The target is a DUF2059 domain-containing protein from Nitrospirota.

Target sequence: MHSIERVHHVGIAFTALLGWFYCVMPVSGLIAVDEAAAIENAKAVKVEKLLTLIRISELEAEYDALTQKYIGEYEQQIRKSIGSTYSDVTGEKKKEIERLLDAFLKDIRKSIGQVESLHEHLKQAYSRSFGEDELDRLIAHYSSPLGEKDAGMKKSAAIEYNTMWTAQFMNQYKARVEKLFQVVAVVARGKGKQGA

Starting minibinder sequence: MKKKKGEKFLPEEVFFVAFQLDGIKEHAKIMLAKTKDKEIKKELKEVIKKAKELKKELDKHKWVDEDLVEEAEKELKETVERAR

Predicted complex (target, then binder):
């Protein structure tokens, strides 16, 4: 595809005058950029209002609570499994196993904490997808009784889906858990455990 | 490939199956709190009971019938679909 970003006009017999014209044109461009930035600031305020009406901060808080609950249950189950399997292990080996468990769980929490927030992701998506007039119409809708009902239903449905997803997709950590158990087996018994 | 009765799950396998059963239970509990249909509530309560019993069996024997775990998960999904 040929680029046509520049257009040339013949008849530049007055180069000095064109130079002044182009200097003025850059200033006009700066004014246009200032107006675009002001429009983007006004738009950003509307996006934040919309995200509040569709209860994104509430949803995110509930996701965080569910995540902490699952991490806690994850820790409990891993410690229970290792503790029952290696109940005879004491002393320095036991301390090393506990260090491995602590490090593993710290790495899991760090990985989760590095994910972009739902709020920021949607803020960017709405900003890119909708103009200011469209945001006004969305805000008006979600300020209405029907809009409030829709927002409530979507929040509940999203929480339901997230719970189902988390319960089904813990396989993303399966290889890391398998490796943890293999390393613990080596510390405890001096040999790798046979695995799948 | 599923282990047969008399075989024991590896410690990591016990962990993964226990976590799957806890997930089934928690999903059913969330749906139970939100549904108003009495028949759906009964079915969700039965799924919760199944998941708890399977987890007790797993903890005791370090094995559980994986077909029953899959059945419980299928029952949950089908019940949730009918609740829509």
């Amino acid at each position: 595809m040929h680029s046509i970003e520049r257009v040339h006009h013949v008849g530049i017999a007055f180069t000095a005058l064109l130079g002044w014209f182009y200097c003025v044109m850059p200033v006009s461009g700066l004014i246009a950029v200032d107006e675009a930035a002001a429009i983007e600031n006004a738009k950003a305020v509307k996006v934040e209002k919309l995200l509040t009406l569709i209860r994104i901060s509430e949803l995110e808080a509930e996701y965080d609570a569910l995540t902490q609950k699952y991490i806690g249950e994850y820790e409990q189950q891993i410690r229970k499994s290792i503790g029952s399997t290696y109940s005879d292990v004491t002393g320095e080996k036991k301390k090393e196993i506990e260090r491995l468990l602590d490090a593993f769980l710290k790495d899991i929490r760090k990985s989760i904490g590095q994910v972009e927030s739902l709020h920021e992701h949607l803020k960017q998506a709405y900003s890119r997808s909708f103009g200011e007039d469209e945001l006004d119409r969305l805000i008006a809708h979600y300020s209405s009784p029907l809009g409030e009902k829709d927002a409530g239903m979507k929040k509940s449905a999203a929480i339901e889906y997230n719970t189902m997803w988390t319960a089904q997709f813990m396989n993303q950590y399966k290889a890391r858990v398998e490796k943890l158990f293999q390393v613990v087996a080596v510390v405890a018994r001096g040999k790798g455990k046979q695995g799948a | 490939m599923k282990k047969k009765k008399g075989e024991k799950f590896l410690p990591e396998e016990v962990f993964f199956v226990a976590f799957q059963l806890d997930g089934i239970k928690e999903h059913a509990k969330i749906m139970l709190a939100k549904t108003k249909d009495k028949e759906i509530k009964k079915e969700l309560k039965e799924v919760i009971k199944k998941a708890k019993e399977l987890k007790k069996e797993l903890d005791k024997h370090k094995w559980v019938d994986e077909d029953l775990v899959e059945e419980a998960e299928k029952e949950l999904k089908e019940t949730v679909e009918r609740a829509r």

All structures and changes in binding described here are computed predictions, and none has been checked by measurement.

## Candidate 1: Gly23→His

Problem: Would Gly23→His, in the binder's first helix, be predicted to bind better or worse than the starting sequence?

Solution: Neither; it ranks about the same. Histidine adds a polar ring where glycine has no side chain, but neither version is placed reliably on the target, so contacts cannot be compared. The start remains the parent sequence, on which the next change is made.

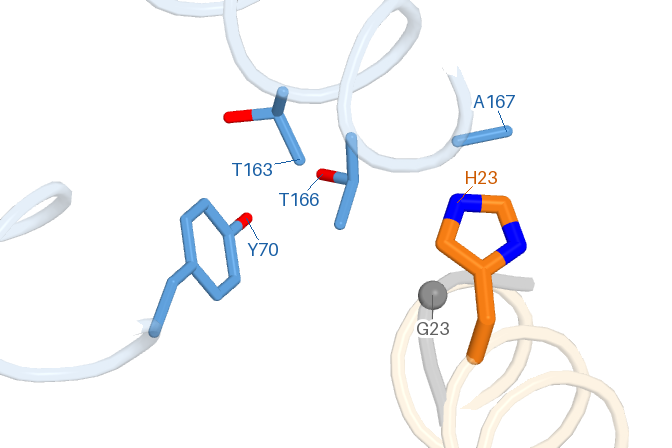
Gly23→His, with the old residue in gray, the new side chain in orange and target Tyr70, Thr163, Thr166 and Ala167 in blue. Throughout, dashed lines are the polar contacts of just the one model drawn; the description keeps to bonds found in a majority of the models.

## Candidate 2: Phe15→Trp

Problem: Does the binder lose predicted affinity with Phe15→Trp, in its first helix?

Solution: Yes, predicted affinity is lost, and Phe15 stays. Tryptophan's larger ring system may be harder to accommodate, but without a dependable model of either complex, that is only a guess.

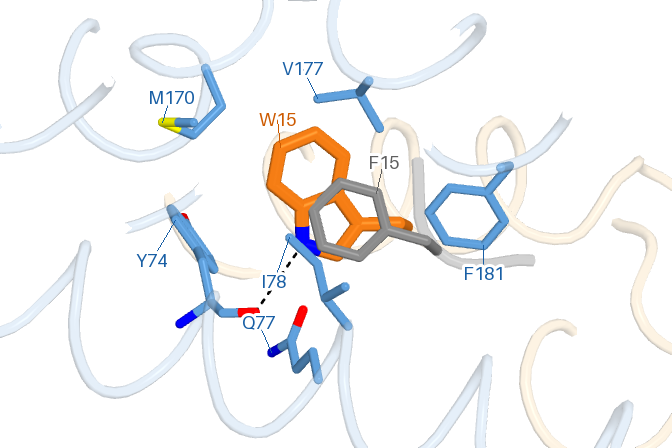
Phe15→Trp, shown with target residues including Tyr74, Gln77, Ile78 and Phe181.

## Candidate 3: Asp22→Phe

Problem: Is the first-helix variant Asp22→Phe expected to bind more tightly than the parent sequence?

Solution: Yes, far more tightly in the prediction. The binder, previously without a clear placement, now settles on the target with Phe22 against target Lys69, Tyr70 and Glu73. An aromatic ring plausibly suits the tyrosine and the carbon stems of its charged neighbours, whereas aspartate may be repelled by Glu73. Phe22 joins the parent sequence.

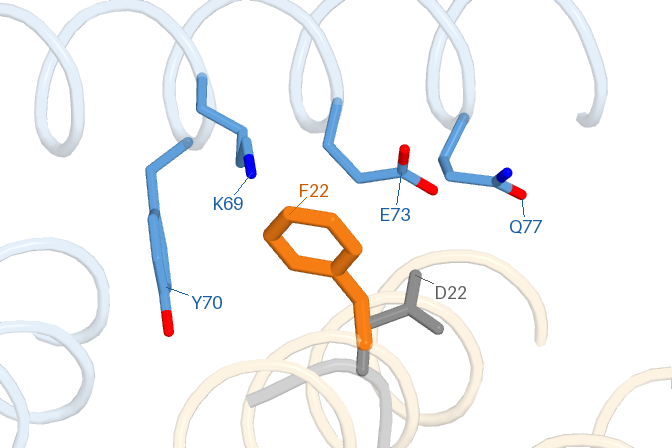
Asp22→Phe beside target Lys69, Tyr70, Glu73 and Gln77.

## Candidate 4: Glu12→Met

Problem: Would Glu12→Met, early in the binder's first helix, make modelled binding better or worse?

Solution: Far worse in the model, so Glu12 stays. The glutamate rests against target Phe181 and forms a salt bridge with target Lys193. Methionine touches target Glu178 and Phe181, and binder Phe15 also reaches Phe181. These added contacts apparently cannot replace what the charged side chain provides.

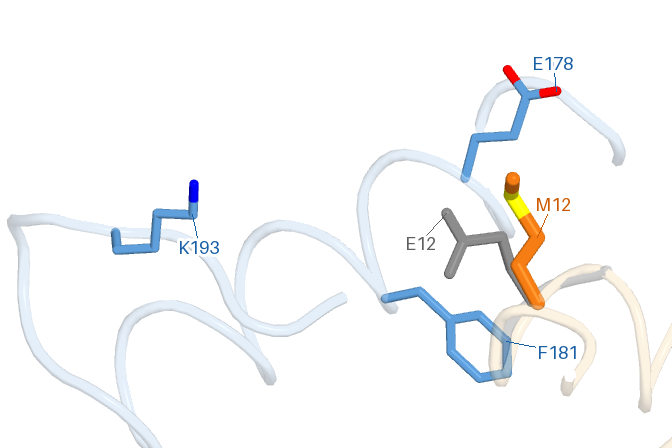
Glu12→Met with target Glu178, Phe181 and Lys193.

## Candidate 5: Glu12→Tyr

Problem: Does Glu12→Tyr, at the same binder position, cost predicted affinity?

Solution: Yes, the predicted loss is large, and the change is dropped. Tyrosine lies against target Glu178 and Phe181 but lacks glutamate's salt bridge to target Lys193. Offering Phe181 an aromatic partner seems a poor exchange for the acidic group.

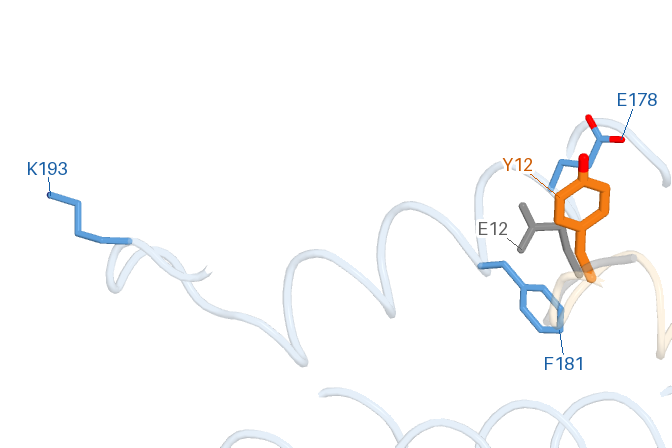
Glu12→Tyr with target Glu178, Phe181 and Lys193.

## Candidate 6: Arg84→Pro

Problem: Does Arg84→Pro, in the binder's terminal loop, give tighter computed binding than the parent sequence?

Solution: No, computed binding is weaker, and Arg84 stays. Arginine only grazes target Glu160 and Met164, while proline makes no lasting contact. Losing a positive charge near Glu160 may matter, though such faint contacts are thin evidence.

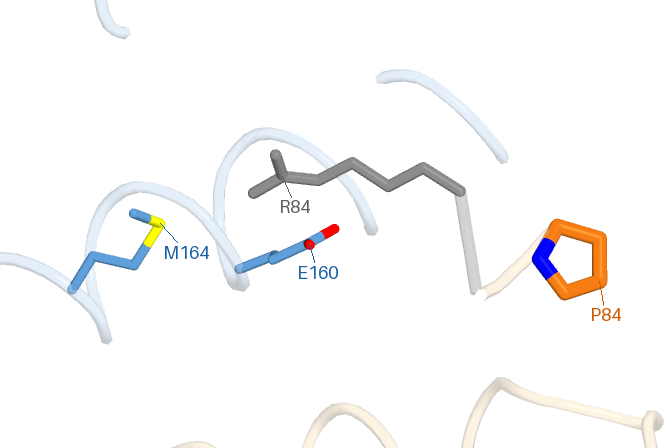
Arg84→Pro with target Glu160 and Met164.

## Candidate 7: Asp59→Phe

Problem: Would Asp59→Phe, in the binder's second helix, be expected to improve or worsen binding?

Solution: Predicted binding is far worse, so Asp59 is retained. Aspartate forms a salt bridge with target Lys80; with phenylalanine, the binder no longer has a reliable position on the target. This suggests that the charge pair, which a neutral ring cannot make, helps hold the binder in place.

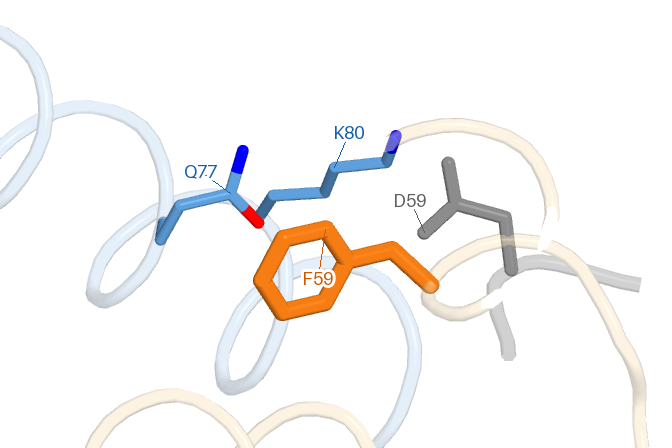
Asp59→Phe, with the variant laid onto the parent sequence's pose beside target Gln77 and Lys80.

## Candidate 8: Gly23→His

Problem: With Phe22 now in the binder, does the neighbouring change Gly23→His lower predicted affinity?

Solution: No, predicted affinity rises. Glycine scarcely reaches target Tyr70, whereas histidine hydrogen-bonds to it and fits against target Tyr70, Thr163 and Ala167. Its ring appears to fill vacant space while supplying a polar partner for the tyrosine.

The same change makes little difference in Candidate 1, so its benefit probably depends on Phe22 first seating the helix. His23 joins the parent sequence.

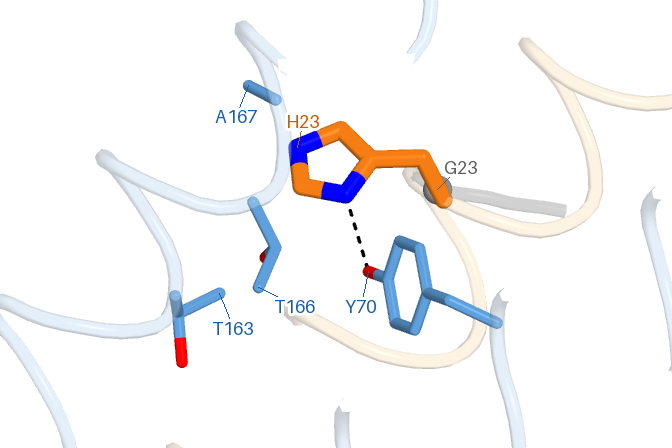
Gly23→His among target Tyr70, Thr163, Thr166 and Ala167.

## Candidate 9: Phe22→Asn

Problem: Is the first-helix variant Phe22→Asn predicted to bind more tightly than the parent sequence?

Solution: No, it is predicted to bind far less tightly. Asparagine hydrogen-bonds to target Glu73 but gives up the ring's packing against target Lys69, Tyr70 and Glu73.

The effects spread along the binder. Ala18 loses target Gln77, Phe19 loses target Tyr70, and His23 loses its hydrogen bond to that tyrosine. Phe19 and His23 pick up target Thr166, while binder Glu26 comes close to the like-charged Glu73. The ring therefore seems to support its neighbours' contacts too. Phe22 stays.

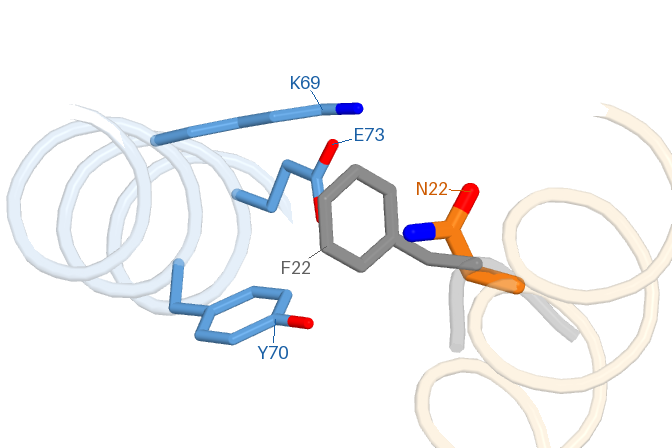
Phe22→Asn beside target Lys69, Tyr70 and Glu73.

## Candidate 10: Glu12→Leu

Problem: Would the first-helix change Glu12→Leu leave computed binding better or worse?

Solution: Far worse by computation, and Glu12 remains. In this parent sequence, glutamate touches target Phe181 and shows no salt bridge. Leucine touches target Val177, Glu178 and Phe181, so lost contacts do not explain the result. The position may favor an acidic residue for reasons beyond any single charge pair.

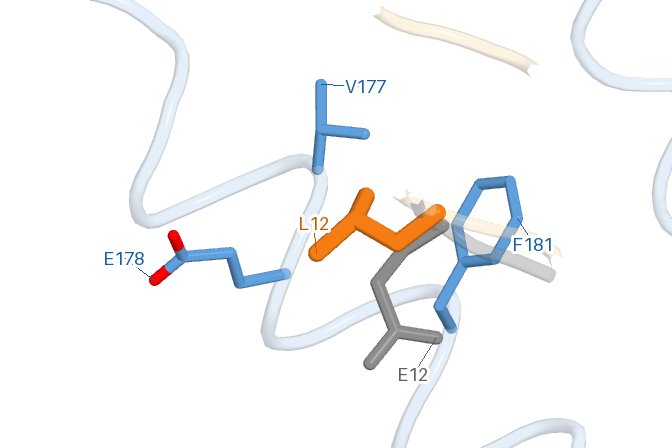
Glu12→Leu with target Val177, Glu178 and Phe181.

## Candidate 11: Phe16→Asn

Problem: Does the binder lose modelled affinity with Phe16→Asn, in its first helix?

Solution: Yes, modelled affinity falls. Phenylalanine spans target Lys174, Val177 and Glu178, while the smaller, polar asparagine reaches only Lys174. Binder Phe15 gains contact with target Phe181, but binder Ile30 loses target Leu66. A broad nonpolar face probably covers this stretch of target helix better, and Phe16 is kept.

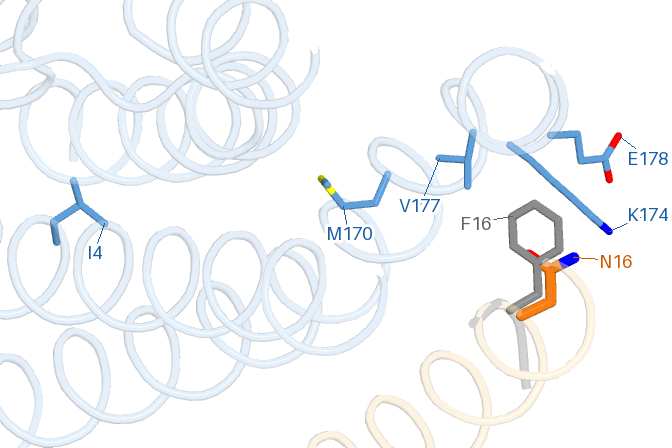
Phe16→Asn with target residues including Lys174, Val177 and Glu178.

## Candidate 12: Phe15→Val

Problem: Is the first-helix variant Phe15→Val expected to bind more tightly than the parent sequence?

Solution: Yes, tighter binding is predicted. Both side chains sit against target Tyr74, Gln77 and Ile78, but valine touches target Phe181 in place of Val177. Farther along the helix, binder His27 gains a hydrogen bond to target Glu160.

A compact hydrophobic residue may let the helix seat more comfortably, which would also fit the poorer result with bulky tryptophan in Candidate 2. Val15 joins the parent sequence.

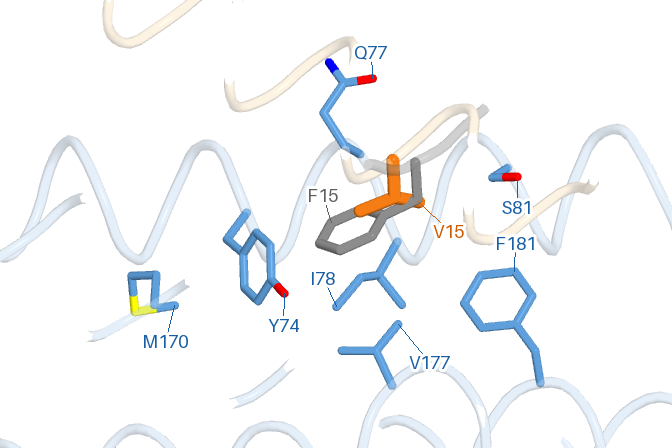
Phe15→Val with target residues including Tyr74, Gln77, Ile78, Val177 and Phe181.

## Candidate 13: Glu12→His

Problem: Would the first-helix variant Glu12→His be predicted to bind better or worse than the parent sequence?

Solution: Far worse in the prediction, so Glu12 stays. Both residues touch target Glu178 and Phe181, but the binder shifts with histidine. Its Phe16 loses target Glu178, its Glu26 stops packing against target Lys69, and its His23 loses the hydrogen bond to target Tyr70. None of the replacements tried at position 12 keeps the negative charge, which may help orient the helix.

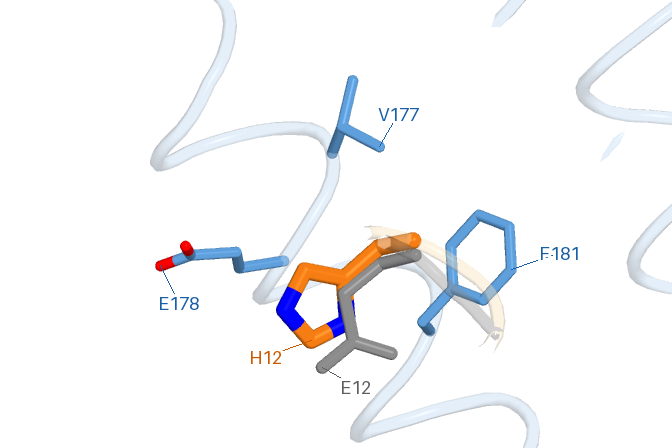
Glu12→His with target Val177, Glu178 and Phe181.

## Candidate 14: Phe19→Trp

Problem: Does Phe19→Trp, midway along the binder's first helix, reduce computed affinity?

Solution: Yes, computed affinity drops sharply. Tryptophan keeps phenylalanine's contacts with target Tyr70, Tyr74 and Met170 and adds Thr166. However, binder His23 trades its hydrogen bond to Tyr70 for one to the backbone of target Thr163. Binder His27 gains contact with Thr163 but loses its bond to target Glu160. The extra bulk seems to disturb these polar pairings, and Phe19 is retained.

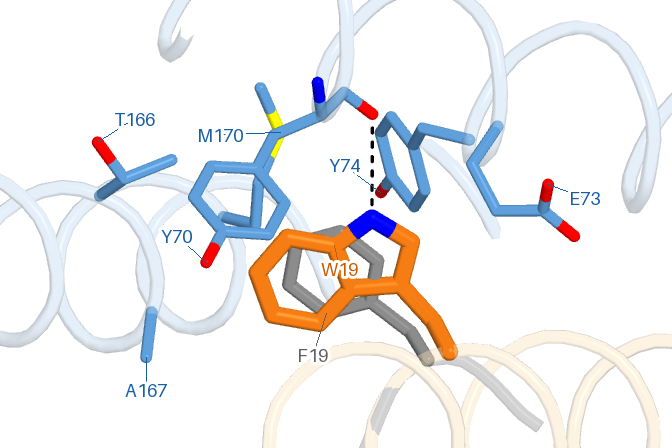
Phe19→Trp with target residues including Tyr70, Tyr74, Thr166 and Met170.

## Candidate 15: Lys55→His

Problem: Does Lys55→His, in the binder's second helix, give tighter predicted binding?

Solution: No, predicted binding is far weaker, and Lys55 stays. Lysine sits near the like-charged target Lys80, while histidine has no stable target contact. Removing a repulsion would ordinarily help, so the local contacts do not explain the loss.

The cost may come from an accompanying shift of the binder. Its His23 exchanges contact with target Thr163 for Thr166, and its His27 loses the hydrogen bond to target Glu160.

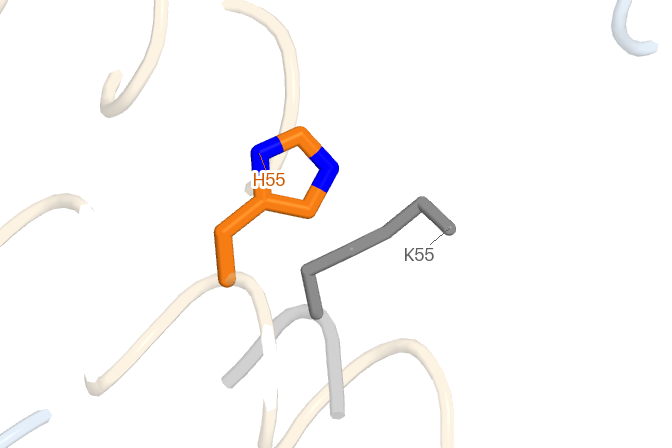
Lys55→His, with the old binder laid onto the new pose and no target residue near enough to draw.

## Candidate 16: Phe22→Asn

Problem: With Val15 now in the binder, would Phe22→Asn make modelled binding better or worse?

Solution: Again far worse in the model. Asparagine replaces the ring's packing against target Lys69, Tyr70 and Glu73 with a hydrogen bond to Glu73. Binder His23 loses target Thr163, binder Glu26 loses Tyr70, and binder His27 loses its bond to target Glu160. In both backgrounds, a small polar group appears unable to substitute for the ring. Phe22 stays.

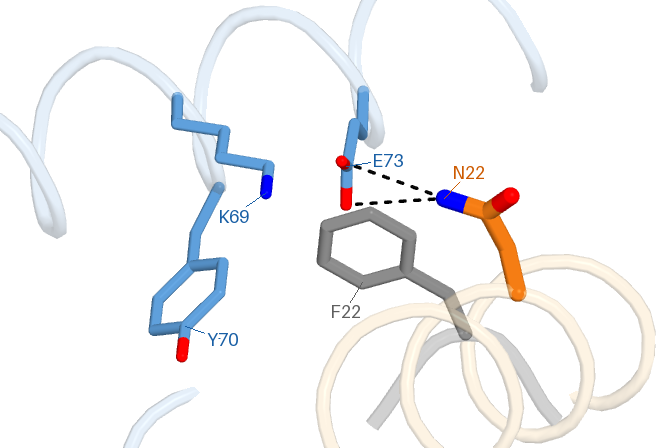
Phe22→Asn with target Lys69, Tyr70 and Glu73.

## Candidate 17: Phe22→Ile

Problem: Does the binder lose predicted affinity with Phe22→Ile?

Solution: Yes, predicted affinity is lost, though less than with asparagine. Isoleucine touches target Glu73 and Gln77 but misses Lys69 and Tyr70, which the ring covers. Binder His23 stops packing against target Thr163 and hydrogen-bonds to its backbone instead of to Tyr70. Hydrophobic character seems to do only part of the job without phenylalanine's reach and flat shape. Phe22 is kept.

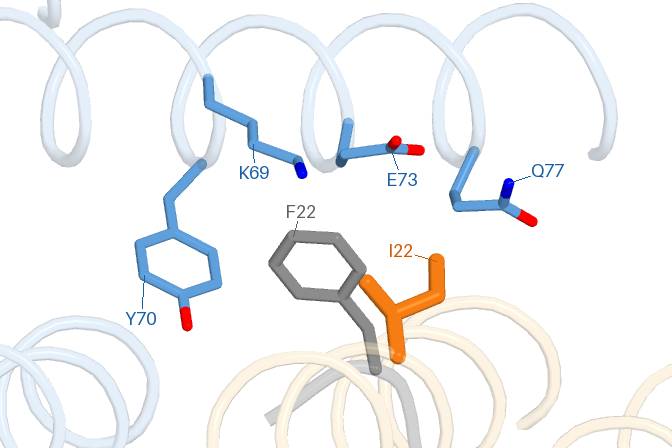
Phe22→Ile beside target Lys69, Tyr70, Glu73 and Gln77.

## What the predictions favor

The best design overall is Candidate 12, which carries Asp22→Phe, Gly23→His and Phe15→Val. It ranks far above the start, and its interface is modelled with confidence.

Final sequence: MKKKKGEKFLPEEVVFVAFQLFHIKEHAKIMLAKTKDKEIKKELKEVIKKAKELKKELDKHKWVDEDLVEEAEKELKETVERAR

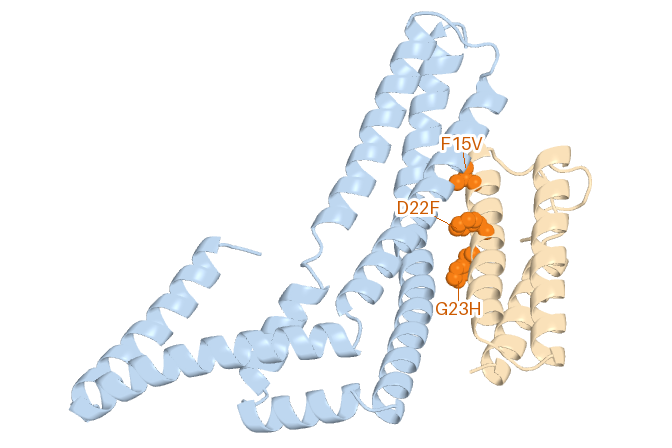
The whole final complex, with the target in pale blue, the binder in pale orange and side chains that differ from the start as orange spheres.

The predictions favor a binder whose first helix lays nonpolar side chains of the right size against the target's helices. Binder Phe22 covers target Lys69, Tyr70 and Glu73, binder Phe19 meets target Tyr70, Tyr74 and Met170, and binder Phe16 spans target Lys174, Val177 and Glu178. At binder position 15, compact valine is preferred to an aromatic ring.

Polar contacts complete the modelled interface. Binder His23 hydrogen-bonds to target Tyr70, binder His27 and Arg84 engage target Glu160, and binder Glu26 and Asp59 form salt bridges with target Lys69 and Lys80, respectively. Binder Pro11, Ala18, Ile30 and Met31 add packing, although they, like Glu26 and His27, are never varied. The predictions also strongly favor keeping binder Glu12 and Lys55, for reasons the contacts leave unclear.

The binder changes to avoid, on these predictions, are tryptophan at 15 or 19, asparagine at 16 or 22, isoleucine at 22, and loss of the charges at 12, 55, 59 or 84. Extra local contact is not enough by itself: the favored side chains fit their own site while preserving the contacts along the rest of the helix, especially around target Tyr70.